# Reading a Nanobody Interface Edit by Edit: An SLBB Domain as Target

The target was an SLBB domain-containing protein from Pseudomonadota, and the sequence shown may be only one domain of it. SLBB domains are best known from bacterial proteins that export polysaccharides.

Target sequence: LGELRTMQVFVMGDAYKPGAYTVSALTTISQAIYYSGGFSESGALRDIQLKRGGQVIRKLDMYDLLLKGDASTDARLLPDDVVLIGSVRDTVSLDGEINRPAIYEVKPGETYKQVVQMAGG

The binder was a nanobody, a single antibody domain that reaches its target mainly through three loops, CDR1 to CDR3.

Starting binder sequence: EVQLVESGGGLVQPGGSLRLSCAASDYSFSRMLVGWYRQAPGKGREFVAAIDSHGDTEYADSVKGRFTISRDNSKNTVYLQMNSLRAEDTAVYYCAAWDLRGGIKTYWGQGTQVTVSS

Computed backbone of the complex, before any changes:
């Protein structure tokens, strides 16, 4: 197949490896977080926003997915979507976070393990 | 690999209390989301309570107000304080942990029996 069904999305905020990602057009919020390597030390598991055109269109709470198996708030991404992972509010004012955004590419058919290794982690 | 060991289960009368412990073999436990689940005979596994690395908690409605989850990272241990126990709390209680940095990995303990009976 000569065509690539990919798109660029952004995982930002307190993700493990924030940055731009080239992912499959079928990619969901939770998968994009997974590709980013997950959460930084200050990342808020319960404060994840999907932004599209500058607006918050959905909130995801990883407790629902991980603890309760509830994928109802997970959703497919569209080009240029931003998955914004918030900071734990009790420590936000004191955190000296190292944030190194980078562009990470997830090619069609690329394995999860390769994506994690490319994300540093 | 991370190994989780539950303890503190036993037989208790209705209205009594128990404290369960989930101890881990690896210092990475302090960064993990940790949860308690329970399974009564003939039933599916049910979420009970969870606590993340920053102390943010969640409880099932059936235990809210009676159970308290906490953690002591210096001891690599998560606790479930169970007060006002009822017969329907009888179950095997399991500890689970999720490492969410650099991938997502899940670990389960072997379970500890809690029996609430007069």
């Amino acid at each position: 197949l000569g065509e690539l069904r990919t798109m660029q999305v952004f995982v930002m905020g307190d993700a493990y490896k924030p940055g731009a990602y080239t992912v499959s057009a079928l990619t969901t919020i939770s998968q994009a977080i997974y590709y980013s390597g997950g959460f930084s030390e200050s990342g808020a598991l319960r404060d994840i926003q999907l932004k599209r055109g500058g607006q918050v269109i959905r909130k995801l709470d990883m407790y629902d997915l991980l603890l309760k198996g509830d994928a109802s708030t997970d959703a497919r991404l569209l080009p240029d979507d931003v998955v914004l992972i918030g900071s734990v509010r009790d420590t936000v004012s004191l955190d000296g976070e190292i944030n190194r955004p980078a562009i990470y590419e997830v090619k069609p058919g690329e394995t999860y393990k390769q994506v994690v290794q490319m994300a540093g982690g | 690999e991370v190994q989780l060991v539950e303890s503190g289960g036993g037989l208790v009368q209705p209205g009594g209390s128990l404290r369960l412990s989930c101890a881990a073999s690896d210092y990475s436990f302090s960064r993990m989301l940790v949860g308690w689940y329970r399974q009564a005979p003939g039933k599916g596994r049910e979420f009970v309570a969870a606590i993340d690395s920053h102390g943010d908690t969640e409880y099932a409605d059936s235990v809210k107000g009676r159970f308290t989850i906490s953690r002591d990272n210096s001891k690599n241990t998560v606790y479930l304080q169970m007060n006002s126990l009822r017969a329907e709390d009888t179950a095997v209680y399991y500890c689970a942990a999720w490492d969410l940095r650099g991938g997502i990995k899940t670990y389960w303990g072997q379970g500890t029996q809690v029996t609430v009976s007069s």

Both chains are numbered sequentially from their first residue. All structures and outcomes here were computed, not measured, so experiments might disagree with them.

The site on the target combined three kinds of surface. Y63, L66 and L67 on a helix formed a greasy patch with L45 from a nearby loop. Charged residues sat around it: E41, which is acidic, and R46 and K68, which are basic. A loop running through G37 and F39 offered its backbone for hydrogen bonds, with the rings of Y16 and Y34 close by.

In the starting model, the binder's L33 (CDR1) covered the greasy patch, while E58 (CDR2) formed salt bridges with R46 and K68. In CDR3, L100, G102 and G103 made backbone-to-backbone hydrogen bonds with the F39 and G37 loop. Each trial below edited the best design so far, called the parent.

## 1. G102A and G103S

The edits were G to A at position 102 and G to S at position 103, neighbours in CDR3. Together they seemed to diminish predicted affinity, so the starting design remained the parent.

In the parent, both glycines hydrogen-bonded through their backbones to the backbone of target G37. In the variant, the model could not place either new residue dependably. Even small added side chains may have been unwelcome in so close a backbone pairing, though the trial could not separate the two edits.

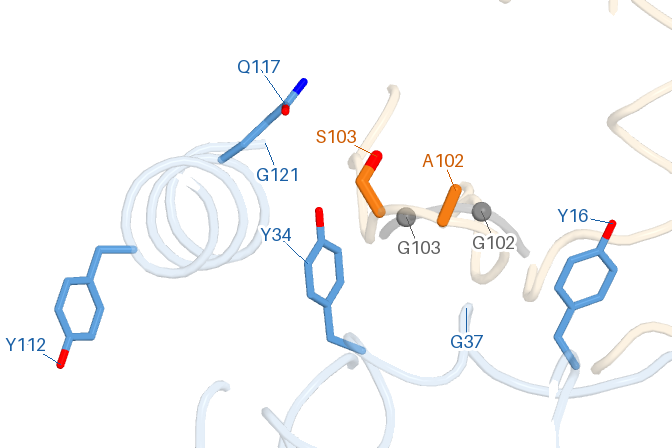
G102A and G103S, with the old side chains in gray, the new ones in orange and target residues including G37, Y16 and Y34 in blue. Only one of the repeated predictions is pictured each time, with dashes for its possible hydrogen bonds; some don't hold up in repeat predictions, and the text doesn't count them.

## 2. W98I and L100V

Two greasy CDR3 residues were trimmed: W to I at position 98 and L to V at position 100. What the pair did to predicted binding was strengthen it, and the variant became the parent.

W98 had lain against target L66 and L67; I98 kept only L66. V100 kept the backbone hydrogen bond with F39 and its contacts with F39 and L45, but lost L66. Elsewhere, D52 gained contact with Y63 and R101 with E41, while hydrogen bonds from H54 and D56 disappeared. The count of contacts does not explain the gain; smaller greasy side chains may simply have fitted with less crowding.

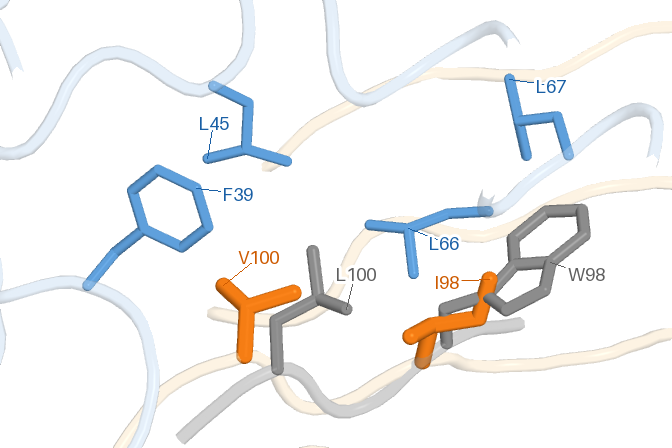
W98I and L100V beside target residues F39, L45, L66 and L67.

## 3. L33T and G102P

The edits were L to T at position 33 in CDR1 and G to P at position 102 in CDR3. This variant was predicted to bind the target far more loosely than the parent, which was kept.

L33 had rested on target Y63, L66 and L67, and G102 had held its backbone bond to G37. Neither replacement was placed reliably. Threonine is smaller and more polar than leucine, which probably suited the greasy patch poorly, but the proline may have done as much harm.

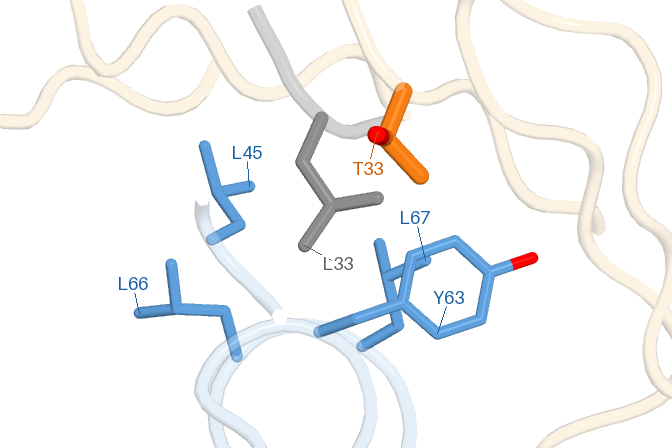
L33T beside target residues L45, Y63, L66 and L67.

## 4. G55L and T57F

Two CDR2 residues were enlarged: G to L at position 55 and T to F at position 57. The predicted outcome was a more stable complex with the target, and both edits were carried forward.

Neither G55 nor L55 had a lasting contact with the target. T57 had only grazed R46, whereas F57 formed a hydrogen bond to R46 through its backbone, not its ring. The whole binder also shifted: the side chain of H54 regained its hydrogen bond to the backbone of E41, and Y37 lost its contact with L67. The contacts do not show which edit mattered, or why larger side chains helped.

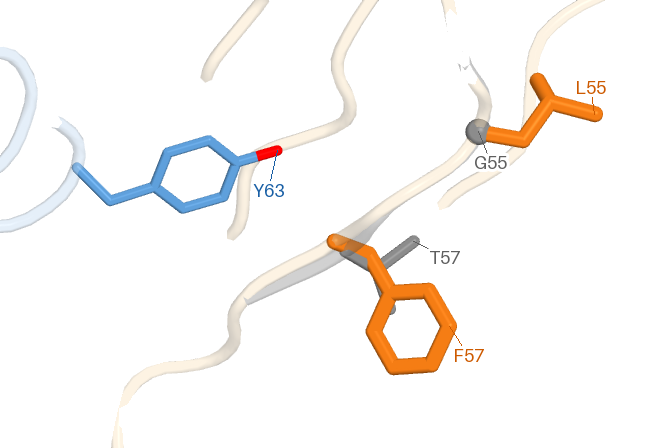
G55L and T57F near target residue Y63, with the old binder laid onto the new pose.

## 5. I51F and D56Q

Both edits fell in CDR2: I to F at position 51 and D to Q at position 56. With them, the binder was predicted to hold the target less firmly, and the parent stayed.

Position 51 touched Y63 only lightly before and after. D56 had done two jobs, a salt bridge with R46 and a backbone hydrogen bond to Y63, and Q56 kept only the second. Glutamine carries no charge to pair with the basic R46, a likely part of the loss.

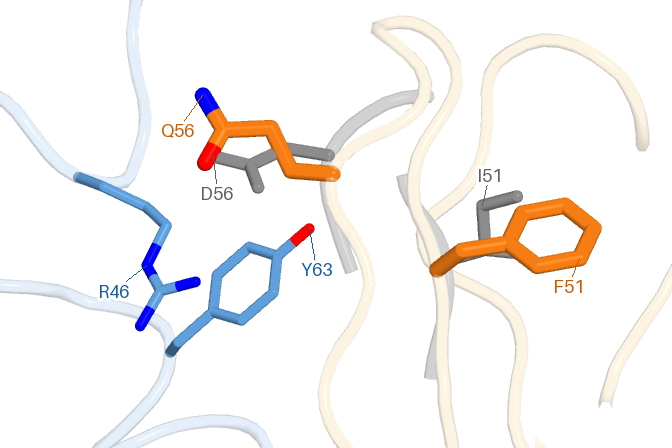
I51F and D56Q beside target residues R46 and Y63.

## 6. L33I and I51S

The edits were L to I at position 33 in CDR1 and I to S at position 51 in CDR2. In this variant, the predicted bond with the target was far weaker than in the parent, which was retained.

L33 had touched L45, Y63, L66 and L67; I33 reached only L45 and Y63. S51, like I51, made slight contact with Y63. The pose moved, bringing Y37 onto L67 but taking R101 off Y16. Isoleucine is as greasy as leucine but shaped differently, so the patch may have been sensitive to shape.

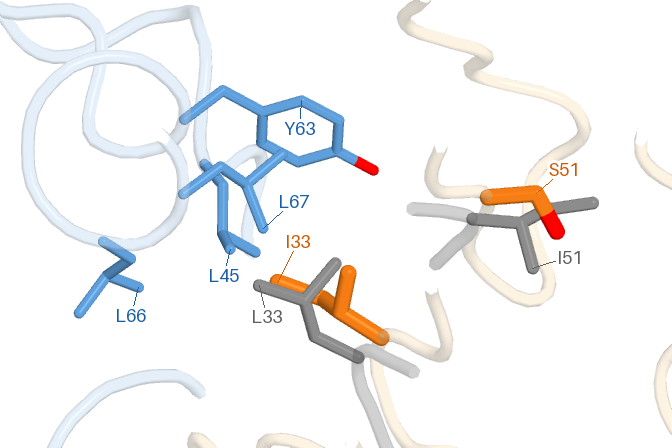
L33I and I51S beside target residues L45, Y63, L66 and L67.

## 7. G102M and I104P

In CDR3, G became M at position 102 and I became P at position 104. The pair seemed to diminish predicted affinity greatly, and neither edit was kept.

M102 preserved the backbone hydrogen bond with G37. P104 still lay against Y34 and added L66. The binder shifted, however, and the neighbouring G103 lost its own backbone bond with G37. That loss may have contributed, though it hardly accounts for so large a drop.

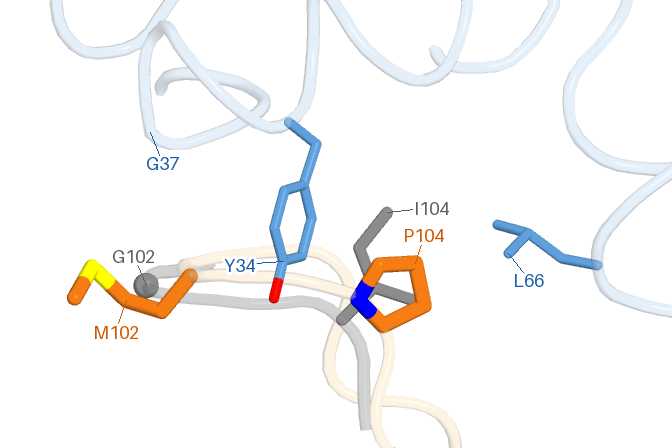
G102M and I104P near target residues Y34, G37 and L66, with the old binder laid onto the new pose.

## 8. L33I and V100K

L33I returned, this time with V to K at position 100 in CDR3. What this combination did to predicted binding was weaken it severely, and the parent was unchanged.

K100 kept the backbone bond with F39, and its side chain added hydrogen bonds to the backbones of E41 and G43. R31 and R101 both gained salt bridges with E41. Against this, I33 held only L45, and H54 lost its bond to the backbone of E41. The new polar contacts apparently did not make up for the poorer cover of the greasy patch.

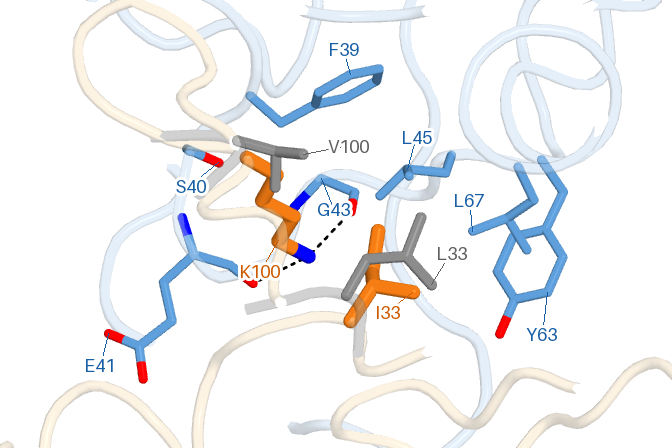
L33I and V100K among target residues including F39, E41, G43, L45, Y63 and L67.

## 9. D99R and R101W

Both edits lay in CDR3: D to R at position 99 and R to W at position 101. The variant was predicted to bind the target more tightly than the parent, and it took the parent's place.

Neither D99 nor R99 had a steady contact. R101 had touched Y16, F39, S40 and E41, while W101 settled on Y16 alone as the pose shifted. Fewer contacts thus came with a better prediction. Tryptophan's broad aromatic surface may have suited the tyrosine ring, but the part played by R99 remained unknown.

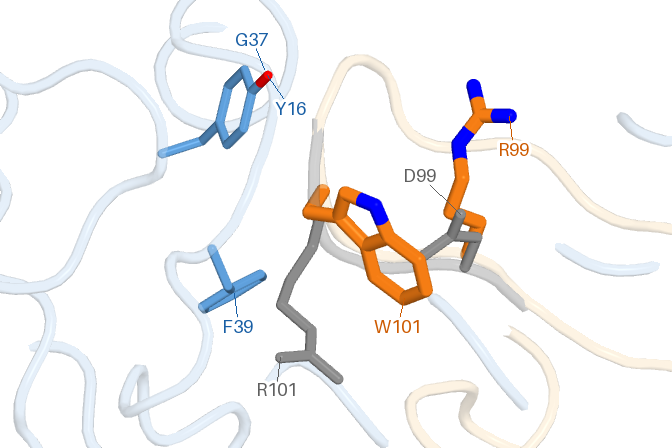
D99R and R101W near target residues Y16, G37 and F39, with the old binder laid onto the new pose.

## 10. H54N and W101R

The edits were H to N at position 54 in CDR2 and W back to R at position 101 in CDR3. Their predicted outcome was a less stable complex with the target, so H54 and W101 stayed.

N54 still touched V88 but lost the side-chain hydrogen bond to the backbone of E41. R101 left Y16 for a salt bridge with E41 and hydrogen bonds to the backbones of S40 and E41. Those polar gains did not offset the rest, perhaps because the aromatic contact with Y16 was worth more.

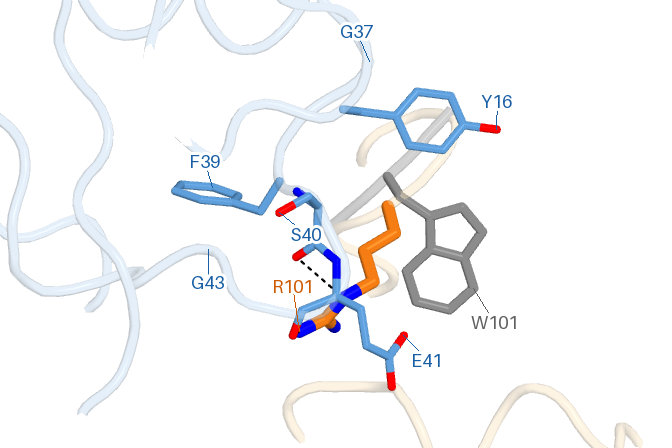
W101R near target residues including Y16, S40, E41 and G43, with the old binder laid onto the new pose.

## 11. V100F and I104L

Two CDR3 residues received other greasy side chains: V to F at position 100 and I to L at position 104. With them, the binder was predicted to hold the target far less firmly, and the parent stood.

F100 matched V100's contacts with F39 and L45 and its backbone bond. L104 left Y34 and G38 for M118. The pose shifted, costing L33 its contact with L66 and both H54 and D56 a hydrogen bond. Phenylalanine's extra bulk may have forced some of this rearrangement, though L104 could equally be involved.

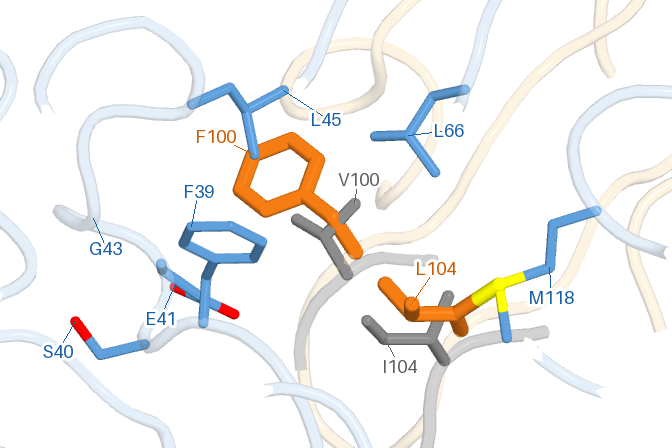
V100F and I104L among target residues including F39, L45, L66 and M118.

## 12. I98L and G102L

Leucine was placed at two CDR3 positions, replacing I at 98 and G at 102. In this variant, the predicted bond with the target was far weaker than in the parent, which was kept.

L98 still lay against L66. L102 kept the backbone bond with G37 and even added contact with Y16. The one recorded loss was L33's contact with L66. That seems too little to explain the size of the drop.

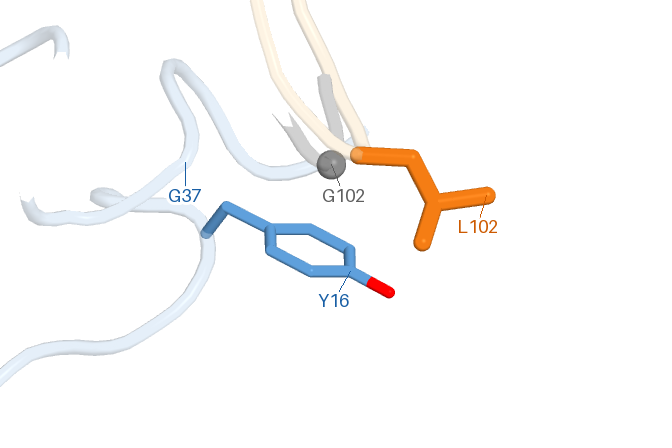
G102L beside target residues Y16 and G37.

## 13. L55V and W101V

Valine replaced L at position 55 in CDR2 and W at position 101 in CDR3. The two edits seemed to diminish predicted affinity, and the parent was retained.

Position 55 had no steady contact in either version. V101 touched Y16 and E41, and R31 gained a salt bridge with E41 as the pose moved. Valine is small and has no aromatic ring, so it probably made a poorer partner for Y16.

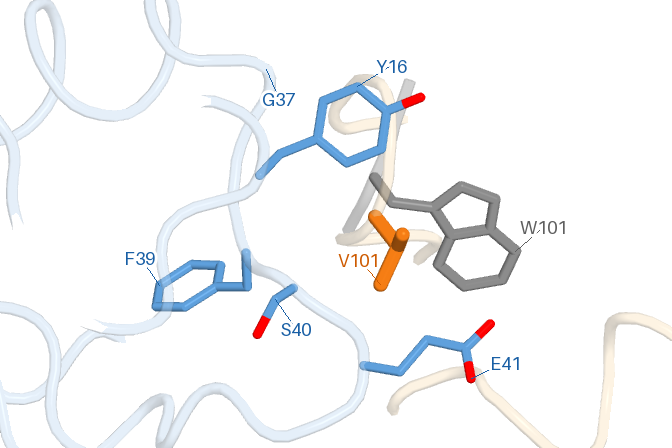
W101V near target residues including Y16, F39 and E41, with the old binder laid onto the new pose.

## 14. D56L and F57M

Neighbouring CDR2 residues changed: D to L at position 56 and F to M at position 57. What they did to predicted binding was weaken it, and the parent remained.

L56 kept the backbone hydrogen bond to Y63 and lay against R46 and Y63, but the salt bridge with R46 was gone. M57 lost the light contact F57 had made with R46 and Y63, and L33 came away from L45. An uncharged leucine cannot replace aspartate's attraction to R46, a plausible part of the loss.

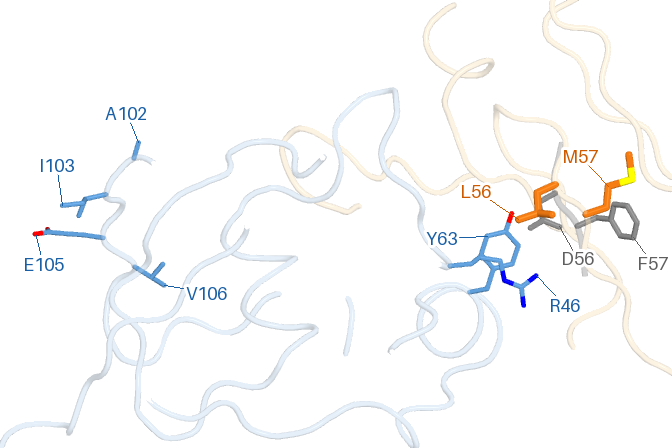
D56L and F57M among target residues including R46, Y63 and I103.

## 15. L55V and I98L

Two edits seen earlier in other pairs were combined: L to V at position 55 in CDR2 and I to L at position 98 in CDR3. The variant was predicted to bind the target more loosely than the parent, which stayed.

V55 made no steady contact, and L98 lay on L66 just as I98 had. The pose shifted and L33 lost L66, as it had in the other trial of I98L. The contacts offer no fuller explanation.

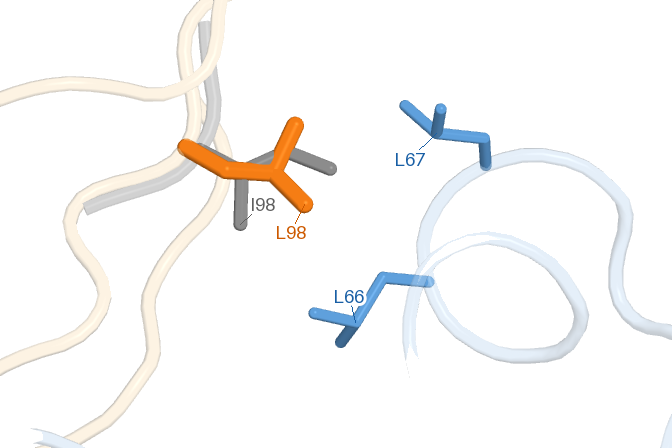
I98L beside target residues L66 and L67.

## 16. R31H and G102T

The edits were R to H at position 31 in CDR1 and G to T at position 102 in CDR3. Their predicted outcome was a less stable complex, and neither was adopted.

R31 had lain against E41, which H31 scarcely reached. T102 kept the backbone bond with G37 and gained contact with Y16. Histidine is shorter than arginine and mostly uncharged at neutral pH, so its weaker attraction to the acidic E41 may have contributed.

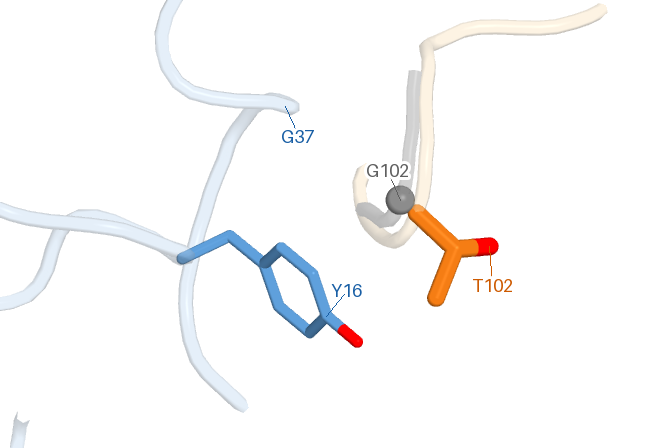
G102T beside target residues Y16 and G37.

## 17. V100N and F57H

Two greasy residues became more polar: F to H at position 57 in CDR2 and V to N at position 100 in CDR3. With these edits, the binder was predicted to hold the target less firmly, and the parent was kept.

H57 kept the same light touch on R46 and Y63. N100 retained its backbone bond and contact with F39 but lost L45. Polar asparagine was probably a poor match for that greasy leucine.

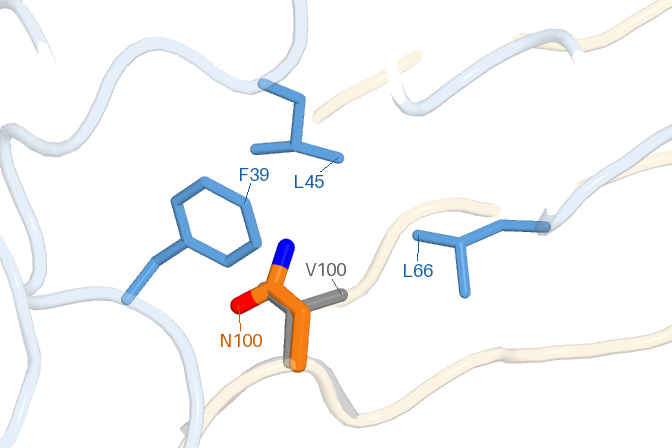
V100N beside target residues F39, L45 and L66.

## 18. L33Y and G102V

The edits were L to Y at position 33 in CDR1 and G to V at position 102 in CDR3. In this variant, the predicted bond with the target was far weaker than in the parent, which stood.

Y33 kept L45, Y63 and L67 but lost L66. V102 touched Y16 but gave up the backbone bond with G37. I98 and I104 gained greasy contacts, while F47 lost L67, and D52 and H54 each lost a hydrogen bond. The loss of several polar contacts at once may explain much of the drop, whichever edit caused it.

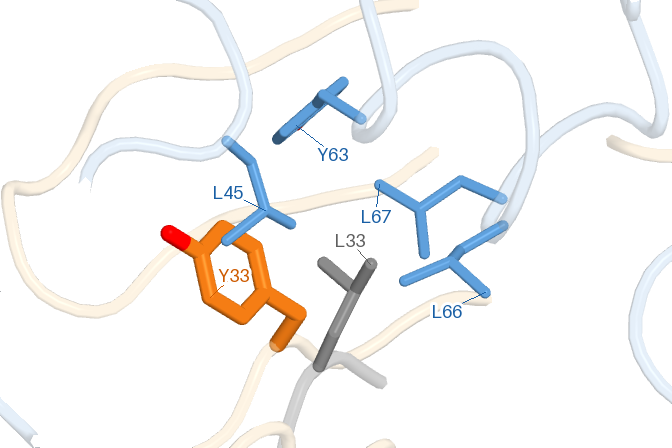
L33Y beside target residues L45, Y63, L66 and L67.

## 19. F57T and I98G

The edits were F back to T at position 57 in CDR2 and I to G at position 98 in CDR3. Together they seemed to diminish predicted affinity greatly, and the parent was unchanged.

T57 grazed R46 and Y63 as F57 had. G98 lost L66 and only brushed M118, and D56 lost its salt bridge with R46 even as R31 gained one with E41. Glycine has no side chain to cover a greasy surface, a likely contributor.

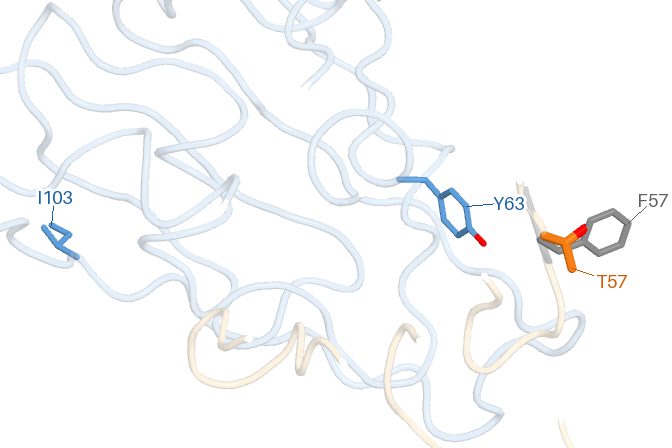
F57T near target residues Y63 and I103.

## The best design

The best design overall was the parent set in trial 9, carrying W98I, L100V, G55L, T57F, D99R and R101W. It was predicted to bind far better than the starting design, and its interface was modelled with confidence.

Final binder sequence: EVQLVESGGGLVQPGGSLRLSCAASDYSFSRMLVGWYRQAPGKGREFVAAIDSHLDFEYADSVKGRFTISRDNSKNTVYLQMNSLRAEDTAVYYCAAIRVWGGIKTYWGQGTQVTVSS

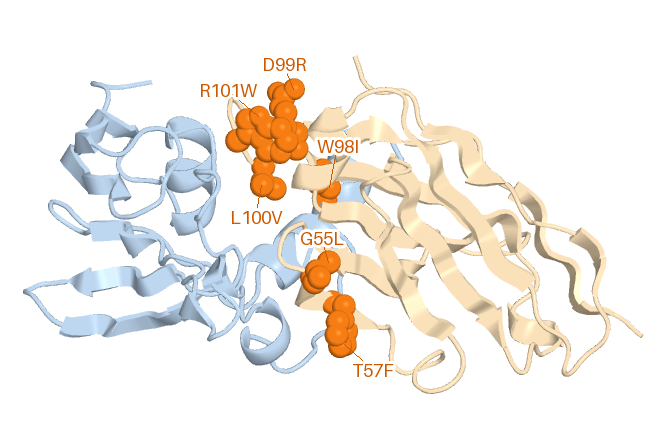
The whole final complex, with the target in pale blue, the binder in pale orange and the side chains that differ from the start as orange spheres.

## What this target wants from a binder

The predictions favor leucine at position 33, spread over target L45, Y63, L66 and L67. Threonine, isoleucine and tyrosine there all appeared in much weaker variants, though always beside a second edit.

In CDR3, they favor compact greasy side chains: isoleucine at 98, against L66, and valine at 100, against F39 and L45. Leucine or glycine at 98, and lysine, phenylalanine or asparagine at 100, came with losses. Position 101 favored tryptophan against Y16 over arginine or valine. Isoleucine at 104, near Y34, is best left alone, since proline and leucine both accompanied large drops.

Glycine at 102 is the safest choice beside G37. Six replacements all came with losses, even though several kept the backbone bond. G103 was edited only once, also with a loss.

Charge matters around the edge. Aspartate at 56 suits basic R46, and its neutral replacements fared worse. E58 makes similar salt bridges but was never tested. Arginine at 31 and histidine at 54 both serve the E41 region, though each was tested only once. Leucine at 55 and phenylalanine at 57 were favored for reasons the contacts do not reveal.

The broader lesson is to avoid trading cover of the greasy patch, or contact with Y16, for extra polar contacts with E41: variants that did so were predicted to be weaker. Because every trial paired two edits, single-edit tests would be the natural way to settle which residue deserves the credit or the blame.